# Replacements in a nanobody against a thioredoxin-like protein

The target was a thioredoxin-like fold domain-containing protein from Bacteroidota.

Target sequence: MKKLFLLIFFFGISATGFCQLKNNSFEEIDSLQQIQKRKTIVFIHTNWCQFCQRMKTATFKNQEIIEKLNSDFYFISFNAEEKRDITFNNQTFKYQPSGNNVGIHELALQLGTQDNQIAYPVLCVLNEKNEIVFQYSNYLSSKDFKVLLEKLQE

Starting nanobody, numbered sequentially along the chain: QVQLQESGGGSVQAGGSLTLSCAASGYTDDSHILGWFRQAPGKENEGVAAITPGGPNTTYADSVKGRFTISRDNAKDTVYLRMNSLKPEDTAIYYCASPDGSNNRKLKWSYWGQGTQVTVSS

The two are predicted to dock like this:
């Protein structure tokens, strides 16, 4: 009787709430770091990027990846063409238009530029002090992303 | 002016449960993290749990994972900390806190309640 009741509680708590990837804003990160230290994974994308869409529908729908991201990291999905001002690291970053209804957010340039260019998608990993510790500018399959997450936890 | 007020503290035996409440007011919008910290005698203040404004995004210190649950009732402007399976080491003054929204960078938890005592006897 006691063990069965304990198992029911265990199953009920463990089985609910795992399906959805938790998304954070940049403004939340420093406050959350004071509760638990984690690396932050920033997925930098655009609406027109095909590899970005494939990662959204495949890589970031993989349940094992969602569980690891939700438990061990802070995750940010960041559209590089975001128009809203973003405050991060005691600095406000703004959208920078470049004409013809195109432009890029300053924070996307800060986090996503490699070799003087940005190519989407970008995965940018920050430590608990918001320092870049890893960047990668290409498609990541579920298999490759799982390997990356394991390496980041070492 | 942001104001936070805790309630629900008390004394329980080990293995018991308590629920803390924090009434929050004075915010100009609903875009605020709310959190719980605690300070045990002779120890530094430590983060316990936080909840982001969008609902179910919660974060817990390792020491309380699986035992504590933070939740939010936006209709009442109230944050709860349900504490189960309490241990003597959970004995502390528990504070409700929120960061300064205008200065979310530095990003110290700037607004604090007065605290509520939780005592867990062995």
């Amino acid at each position: 009787m006691k063990k069965l009741f304990l198992l029911i509680f265990f199953f009920g708590i463990s089985a609910t709430g795992f399906c959805q990837l938790k998304n954070n804003s940049f403004e939340e990160i420093d406050s959350l770091q004071q509760i638990q230290k984690r690396k932050t994974i920033v997925f930098i994308h655009t609406n027109w990027c095909q590899f970005c869409q494939r990662m959204k529908t495949a890589t970031f729908k993989n349940q094992e990846i969602i569980e690891k991201l939700n438990s061990d990291f802070y995750f940010i999905s960041f559209n590089a063409e975001e128009k809203r001002d973003i405050t991060f690291n005691n600095q406000t970053f703004k959208y920078q238009p470049s004409g013809n209804n195109v432009g890029i957010h300053e924070l996307a340039l800060q986090l996503g530029t490699q070799d003087n260019q940005i190519a989407y998608p970008v995965l940018c990993v920050l430590n608990e002090k918001n320092e870049i510790v890893f960047q990668y500018s290409n498609y990541l399959s579920s298999k490759d992303f799982k390997v990356l997450l394991e390496k980041l936890q070492e | 002016q942001v104001q936070l007020q805790e309630s629900g503290g008390g004394s329980v035996q080990a293995g018991g449960s308590l629920t803390l409440s924090c009434a929050a007011s004075g915010y100009t919008d609903d875009s605020h993290i709310l959190g719980w910290f605690r300070q045990a005698p002779g120890k530094e203040n430590e983060g316990v749990a936080a909840i982001t404004p969008g609902g179910p995004n919660t974060t817990y210190a390792d020491s309380v994972k699986g035992r504590f649950t933070i939740s939010r009732d936006n209709a009442k402007d109230t944050v709860y900390l349900r504490m189960n399976s309490l241990k003597p080491e959970d004995t502390a003054i528990y504070y409700c806190a929120s960061p300064d929204g205008s200065n979310n960078r530095k990003l110290k938890w700037s607004y604090w309640g007065q605290g509520t005592q939780v005592t867990v006897s062995s």

All structures and outcomes here were predicted rather than measured, and real binding may differ.

## A50L/K106H/L107A

In the starting binder, A50 in CDR2 lay against target I35. In CDR3, K106 touched target N90 and made a backbone hydrogen bond to it, while L107 grazed target E27, D30, S31 and Q34. The candidate A50L/K106H/L107A scored below the parent sequence. It had no reliable pose, so crowding of target I35 by the larger leucine was only a possible explanation.

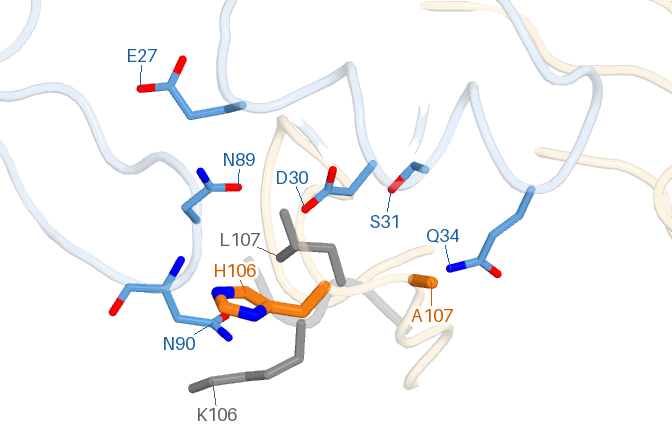
L107A and K106H overlaid on the parent's pose near target E27, D30, S31, Q34, N89 and N90, with old side chains gray, new ones orange and target residues blue. Here and below, any dashes link polar atoms that lie close in one sampled model; the text goes by what most predictions agree on, which may be fewer bonds.

## I33A/P53A/W109H

Binder I33 in CDR1 rested on target E28, which P53 in CDR2 only brushed. W109 in CDR3 covered target S31, Q34 and I35, hydrogen bonding to Q34 and the S31 backbone. I33A/P53A/W109H came out far behind in the prediction. No dependable complex emerged, perhaps because the smaller side chains buried too little of the target helix.

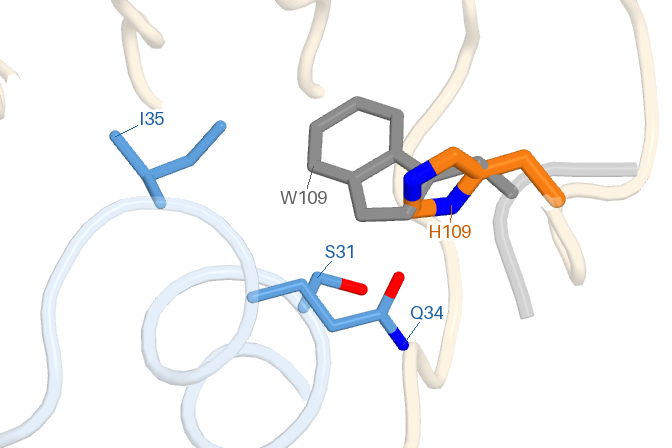
W109H overlaid on the parent's pose beside target S31, Q34 and I35.

## P56E/T59M/K106N

In CDR2, P56 skimmed target K22 and T59 sat against target I35 and Y74, while K106 in CDR3 met target N90. Together, P56E/T59M/K106N was expected to reduce affinity greatly. The binder could not be placed with confidence. Methionine may have been too long for the threonine site, although its effect was not isolated.

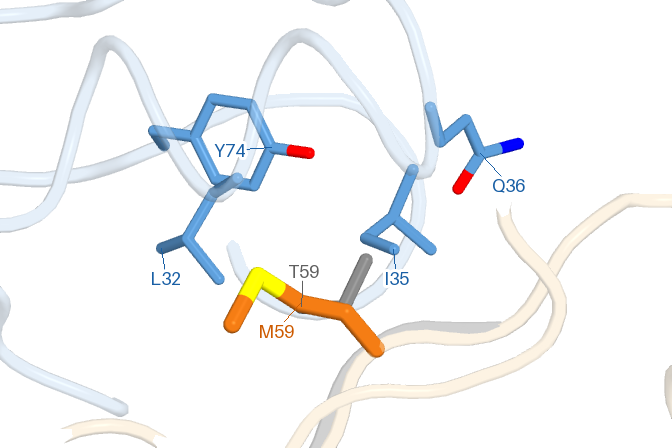
T59M overlaid on the parent's pose among target L32, I35, Q36 and Y74.

## K106P/W109Y

Both replacements fell in CDR3, where K106 bonded through its backbone to target N90 and W109 spanned target S31, Q34 and I35. The candidate came out behind in the prediction. Y109 kept the bond to the target S31 backbone and the packing on S31 and Q34, but lost I35 and the Q34 hydrogen bond. P106 only grazed target D30 and N90, without the backbone bond. Losses at either site could have been responsible.

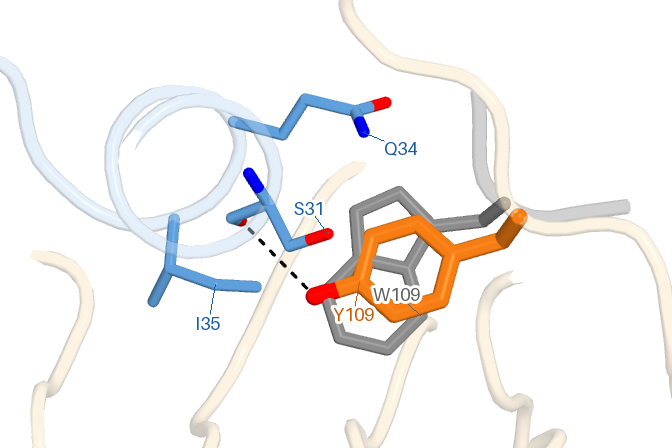
W109Y beside target S31, Q34 and I35.

## A50Y/N57R/N104S

Binder A50 touched target I35, and N57 in CDR2 lay against target K22 while hydrogen bonding to the N23 backbone. N104 in CDR3 had no consistent partner. A50Y/N57R/N104S scored far below the parent sequence. Its pose was uncertain, but a tyrosine ring plausibly needed more room than alanine's methyl group had occupied.

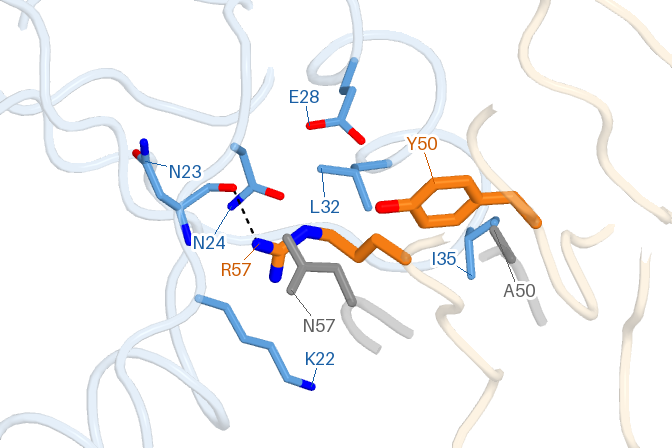
N57R and A50Y with target K22, N23, N24, E28, L32 and I35.

## P99R/K106P/W109Y

This candidate combined K106P/W109Y, at the contacts with target N90 and the S31 helix, with P99R, at a CDR3 proline that brushed target S31. A large reduction in affinity was expected, and no trustworthy pose was found. Since the pair alone had cost less, arginine appeared unhelpful in this setting, possibly because removing one proline while adding another reshaped the loop.

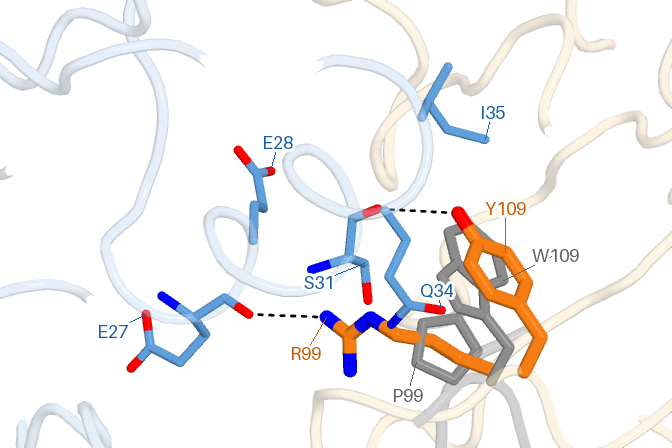
W109Y and P99R with target E27, E28, S31, Q34 and I35.

## P99Q/K106I

Glutamine replaced binder P99, in light contact with target S31, and isoleucine replaced K106, beside target N90. The prediction put this candidate far behind. With no reliable complex, contacts could not explain the result, although losing a rigid proline and adding a branched side chain might have altered the shape of CDR3.

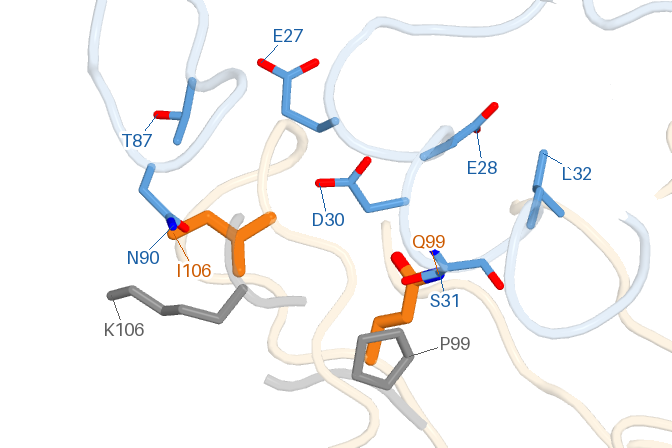
K106I and P99Q overlaid on the parent's pose near target E27, E28, D30, S31, L32, T87 and N90.

## N57R/R105G

Binder N57 engaged target K22 and the N23 backbone, whereas R105 in CDR3 scarcely reached target N90. N57R/R105G scored below the parent sequence. R57 kept the hydrogen bond but packed against target N23 instead of K22, whose positive charge may have repelled it. G105 skimmed target T87, F88 and N89, and binder K106 lost its backbone bond to target N90, perhaps because glycine loosened the loop.

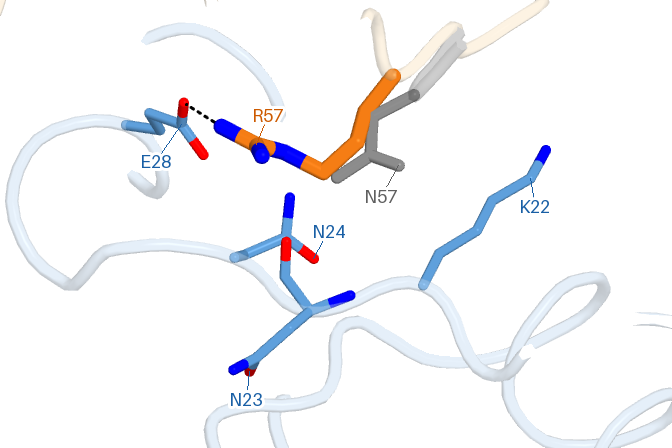
N57R beside target K22, N23, N24 and E28.

## A50M/W109S

Binder A50 and W109 both touched target I35, and the tryptophan also engaged target S31 and Q34. A50M/W109S was expected to reduce affinity sharply. The new contacts could not be established. Serine probably left the helix uncovered, and methionine may have overfilled the alanine site.

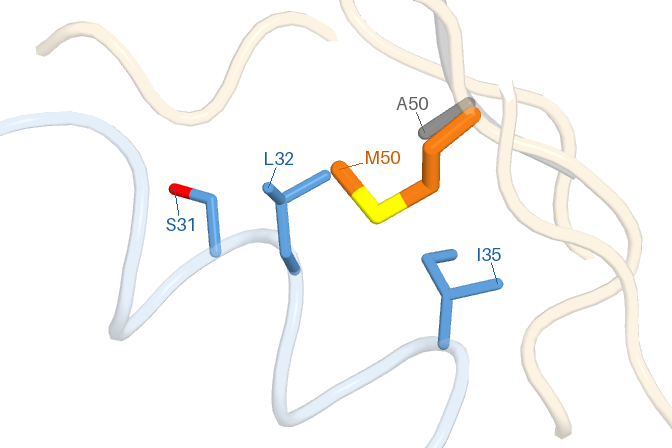
A50M overlaid on the parent's pose beside target S31, L32 and I35.

## A50I/T59W

These replacements enlarged two CDR2 residues that met target I35, with T59 also touching target Y74. The candidate scored far below the parent sequence and lacked a convincing pose. Although hydrophobic side chains generally suit such partners, these may simply have been too bulky.

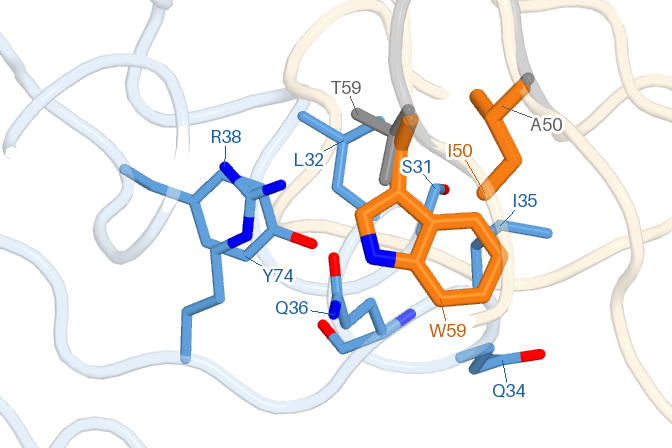
T59W and A50I overlaid on the parent's pose with target S31, L32, Q34, I35, Q36, R38 and Y74.

## T52I/L107K/W109T

T52 in CDR2 rested against target E28 and L32. Binder L107 grazed the same helix, and W109 covered its S31, Q34 and I35. With T52I/L107K/W109T, the binder came out far behind in the prediction. Its placement was unresolved. Loss of the aromatic ring at 109 was a reasonable suspect, but the other replacements could have contributed.

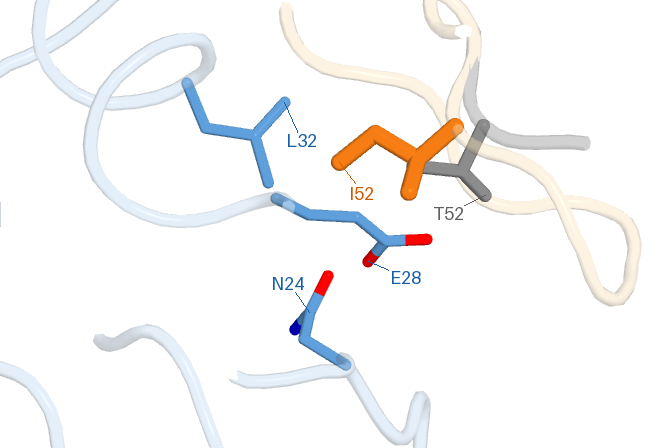
T52I overlaid on the parent's pose near target N24, E28 and L32.

## N57H/R105E

Histidine replaced binder N57, the partner of target K22 and N23, and glutamate reversed the charge of R105, at the edge of target N90. This pair scored far below the parent sequence. No credible pose was available to show whether the ring or the charge reversal mattered more.

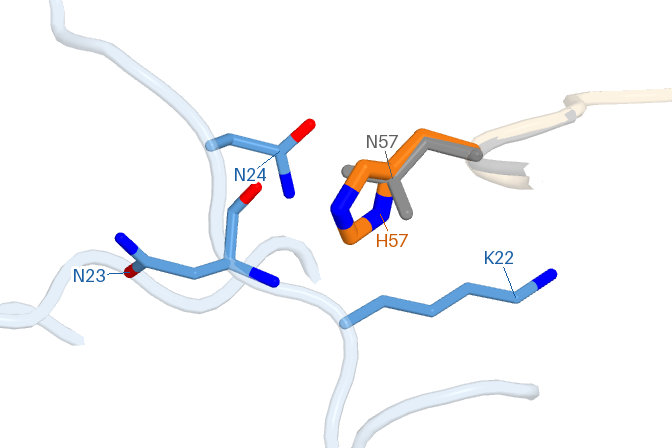
N57H overlaid on the parent's pose beside target K22, N23 and N24.

## N103S/K108P

In CDR3, N103 made no lasting target contact and K108 only brushed target Q34. N103S/K108P came out ahead in the prediction and became the parent sequence.

P108 lay against target D30, S31 and Q34 and formed a backbone hydrogen bond to S31. Binder I33 shifted from target E28 to L32, while T52 lost target L32 and K106 lost its bond to target N90. Proline restricts backbone motion and may have held CDR3 against the helix, although a contribution from S103, which grazed target T87, could not be excluded.

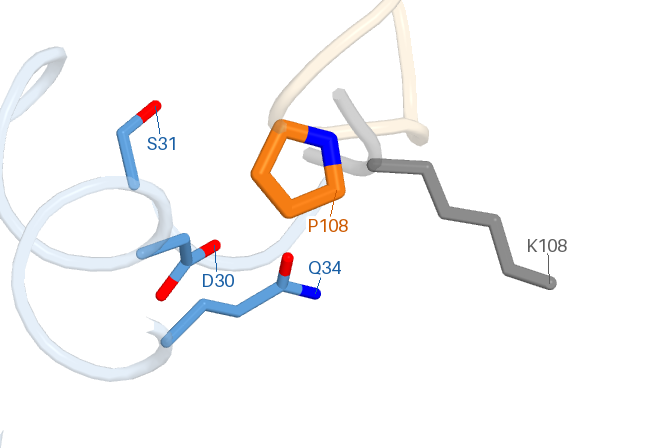
K108P beside target D30, S31 and Q34.

## P99R/G101R

Arginines replaced two CDR3 residues: P99, which skimmed target S31, and G101, which had no steady partner. The pair was expected to enhance affinity and was carried forward.

R99 hydrogen bonded to target S31 and the E27 backbone, while R101 found no consistent contact. The new bonds may have helped, as may positive charge near the acidic target residues E27, E28 and D30. P99R had fared badly alongside K106P/W109Y, so its value seemed to depend on the surrounding loop.

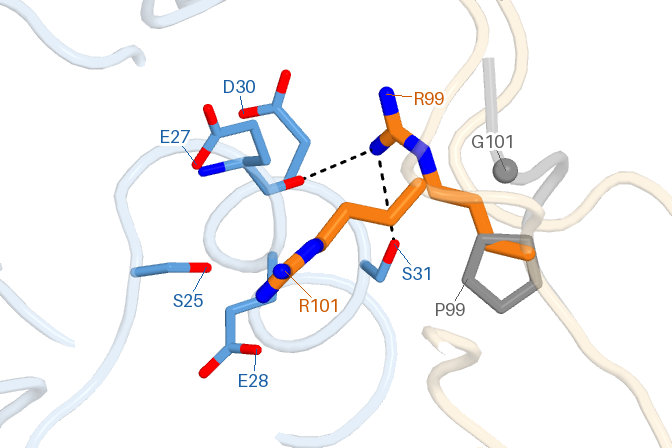
P99R and G101R with target S25, E27, E28, D30 and S31.

## T52I/R105S

Binder T52 now rested on target E28, and R105 had no stable contact. T52I/R105S scored below the parent sequence. I52 packed against target L32 instead, and S105 remained unengaged. Binder R101 gained a salt bridge to target E28 and N104 reached target T87, but N57 lost its bond to the target N23 backbone. A disturbance of CDR2 by isoleucine may have outweighed the gains.

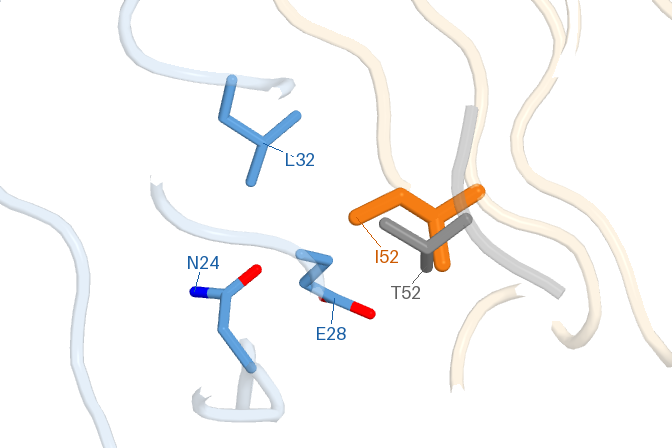
T52I near target N24, E28 and L32.

## N57E/P108H

Binder N57 met target K22 and the N23 backbone, while P108 touched target D30 and Q34 and bonded through its backbone to S31. N57E/P108H came out far behind in the prediction, without a dependable pose. Histidine may have undone the restraint supplied by proline, and glutamate, despite the nearby lysine, lacked asparagine's ability to donate a side-chain hydrogen bond.

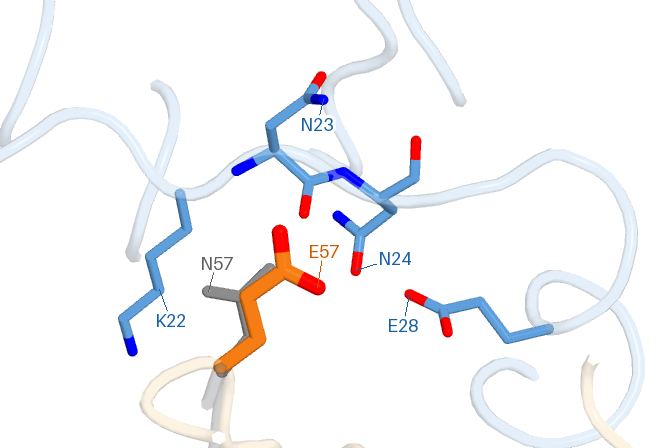
N57E overlaid on the parent's pose beside target K22, N23, N24 and E28.

## P53S/R105S/W109Y

Binder P53 grazed target E28, and R105 had no regular partner. W109 covered target S31, Q34 and I35 and bonded to the S31 backbone. P53S/R105S/W109Y scored above the parent sequence and took its place.

Neither serine made steady contact. Y109 preserved tryptophan's interactions except with target I35, and binder R99 lost its bond to the target E27 backbone, so the contacts did not explain the gain. The result suggested that tyrosine's earlier setbacks had depended on K106P or on the older loop.

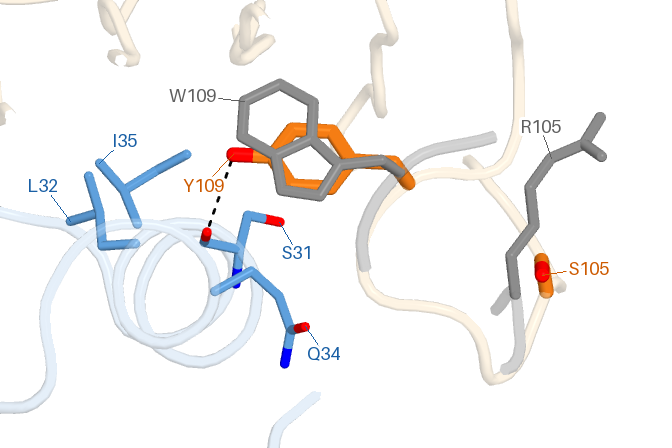
W109Y and R105S with target S31, L32, Q34 and I35.

## T59M/K106H

Binder T59 sat against target I35 and Y74, and K106 still touched target N90. Affinity was expected to fall greatly with T59M/K106H, and the parent sequence was retained. No reliable complex was obtained. Each replacement had appeared in an earlier losing candidate, which suggested a poor fit at one or both sites without separating them.

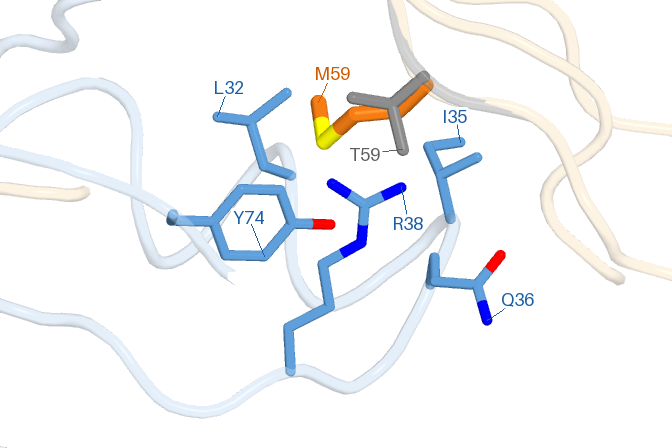
T59M overlaid on the parent's pose among target L32, I35, Q36, R38 and Y74.

## The resulting design and the target's preferences

The best design carried P53S/P99R/G101R/N103S/R105S/K108P/W109Y. It scored far above the starting nanobody, and its interface was predicted with confidence.

Final sequence: QVQLQESGGGSVQAGGSLTLSCAASGYTDDSHILGWFRQAPGKENEGVAAITSGGPNTTYADSVKGRFTISRDNAKDTVYLRMNSLKPEDTAIYYCASRDRSSNSKLPYSYWGQGTQVTVSS

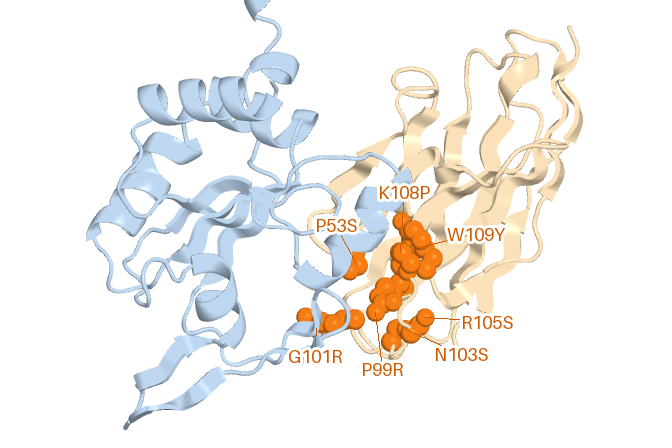
The whole final complex, with the target pale blue, the binder pale orange and side chains that differ from the start as orange spheres.

The modelled interface centred on the target's helical stretch from E27 to I35. Binder I33 covered target S31 and L32, framework F37 met target Q34 and I35, and P108 and Y109 both bonded to target S31 and touched Q34. The predictions favored proline at 108, introduced with S103, and a large aromatic ring at 109, either tryptophan or, in the later loop, tyrosine. They also favored arginines at 99 and 101 as a pair, although R101 ended both against target E27 and near the like charge of target R84.

In CDR2, the predictions favored compact side chains: alanine at 50 against target I35, threonine at 52 against target E28, and threonine at 59 against target I35 and Y74. Polar residues served the target's loops, with binder N57 bonding to target N23 and N24, framework D62 bonding to target Q36, and K106 resting on target N90.

The predictions disfavored candidates with more bulk at binder positions 50 or 59, isoleucine at 52, histidine or a small residue at 109, or any tested replacement of N57 or K106. Because every candidate combined replacements, these preferences remained inferences about individual positions.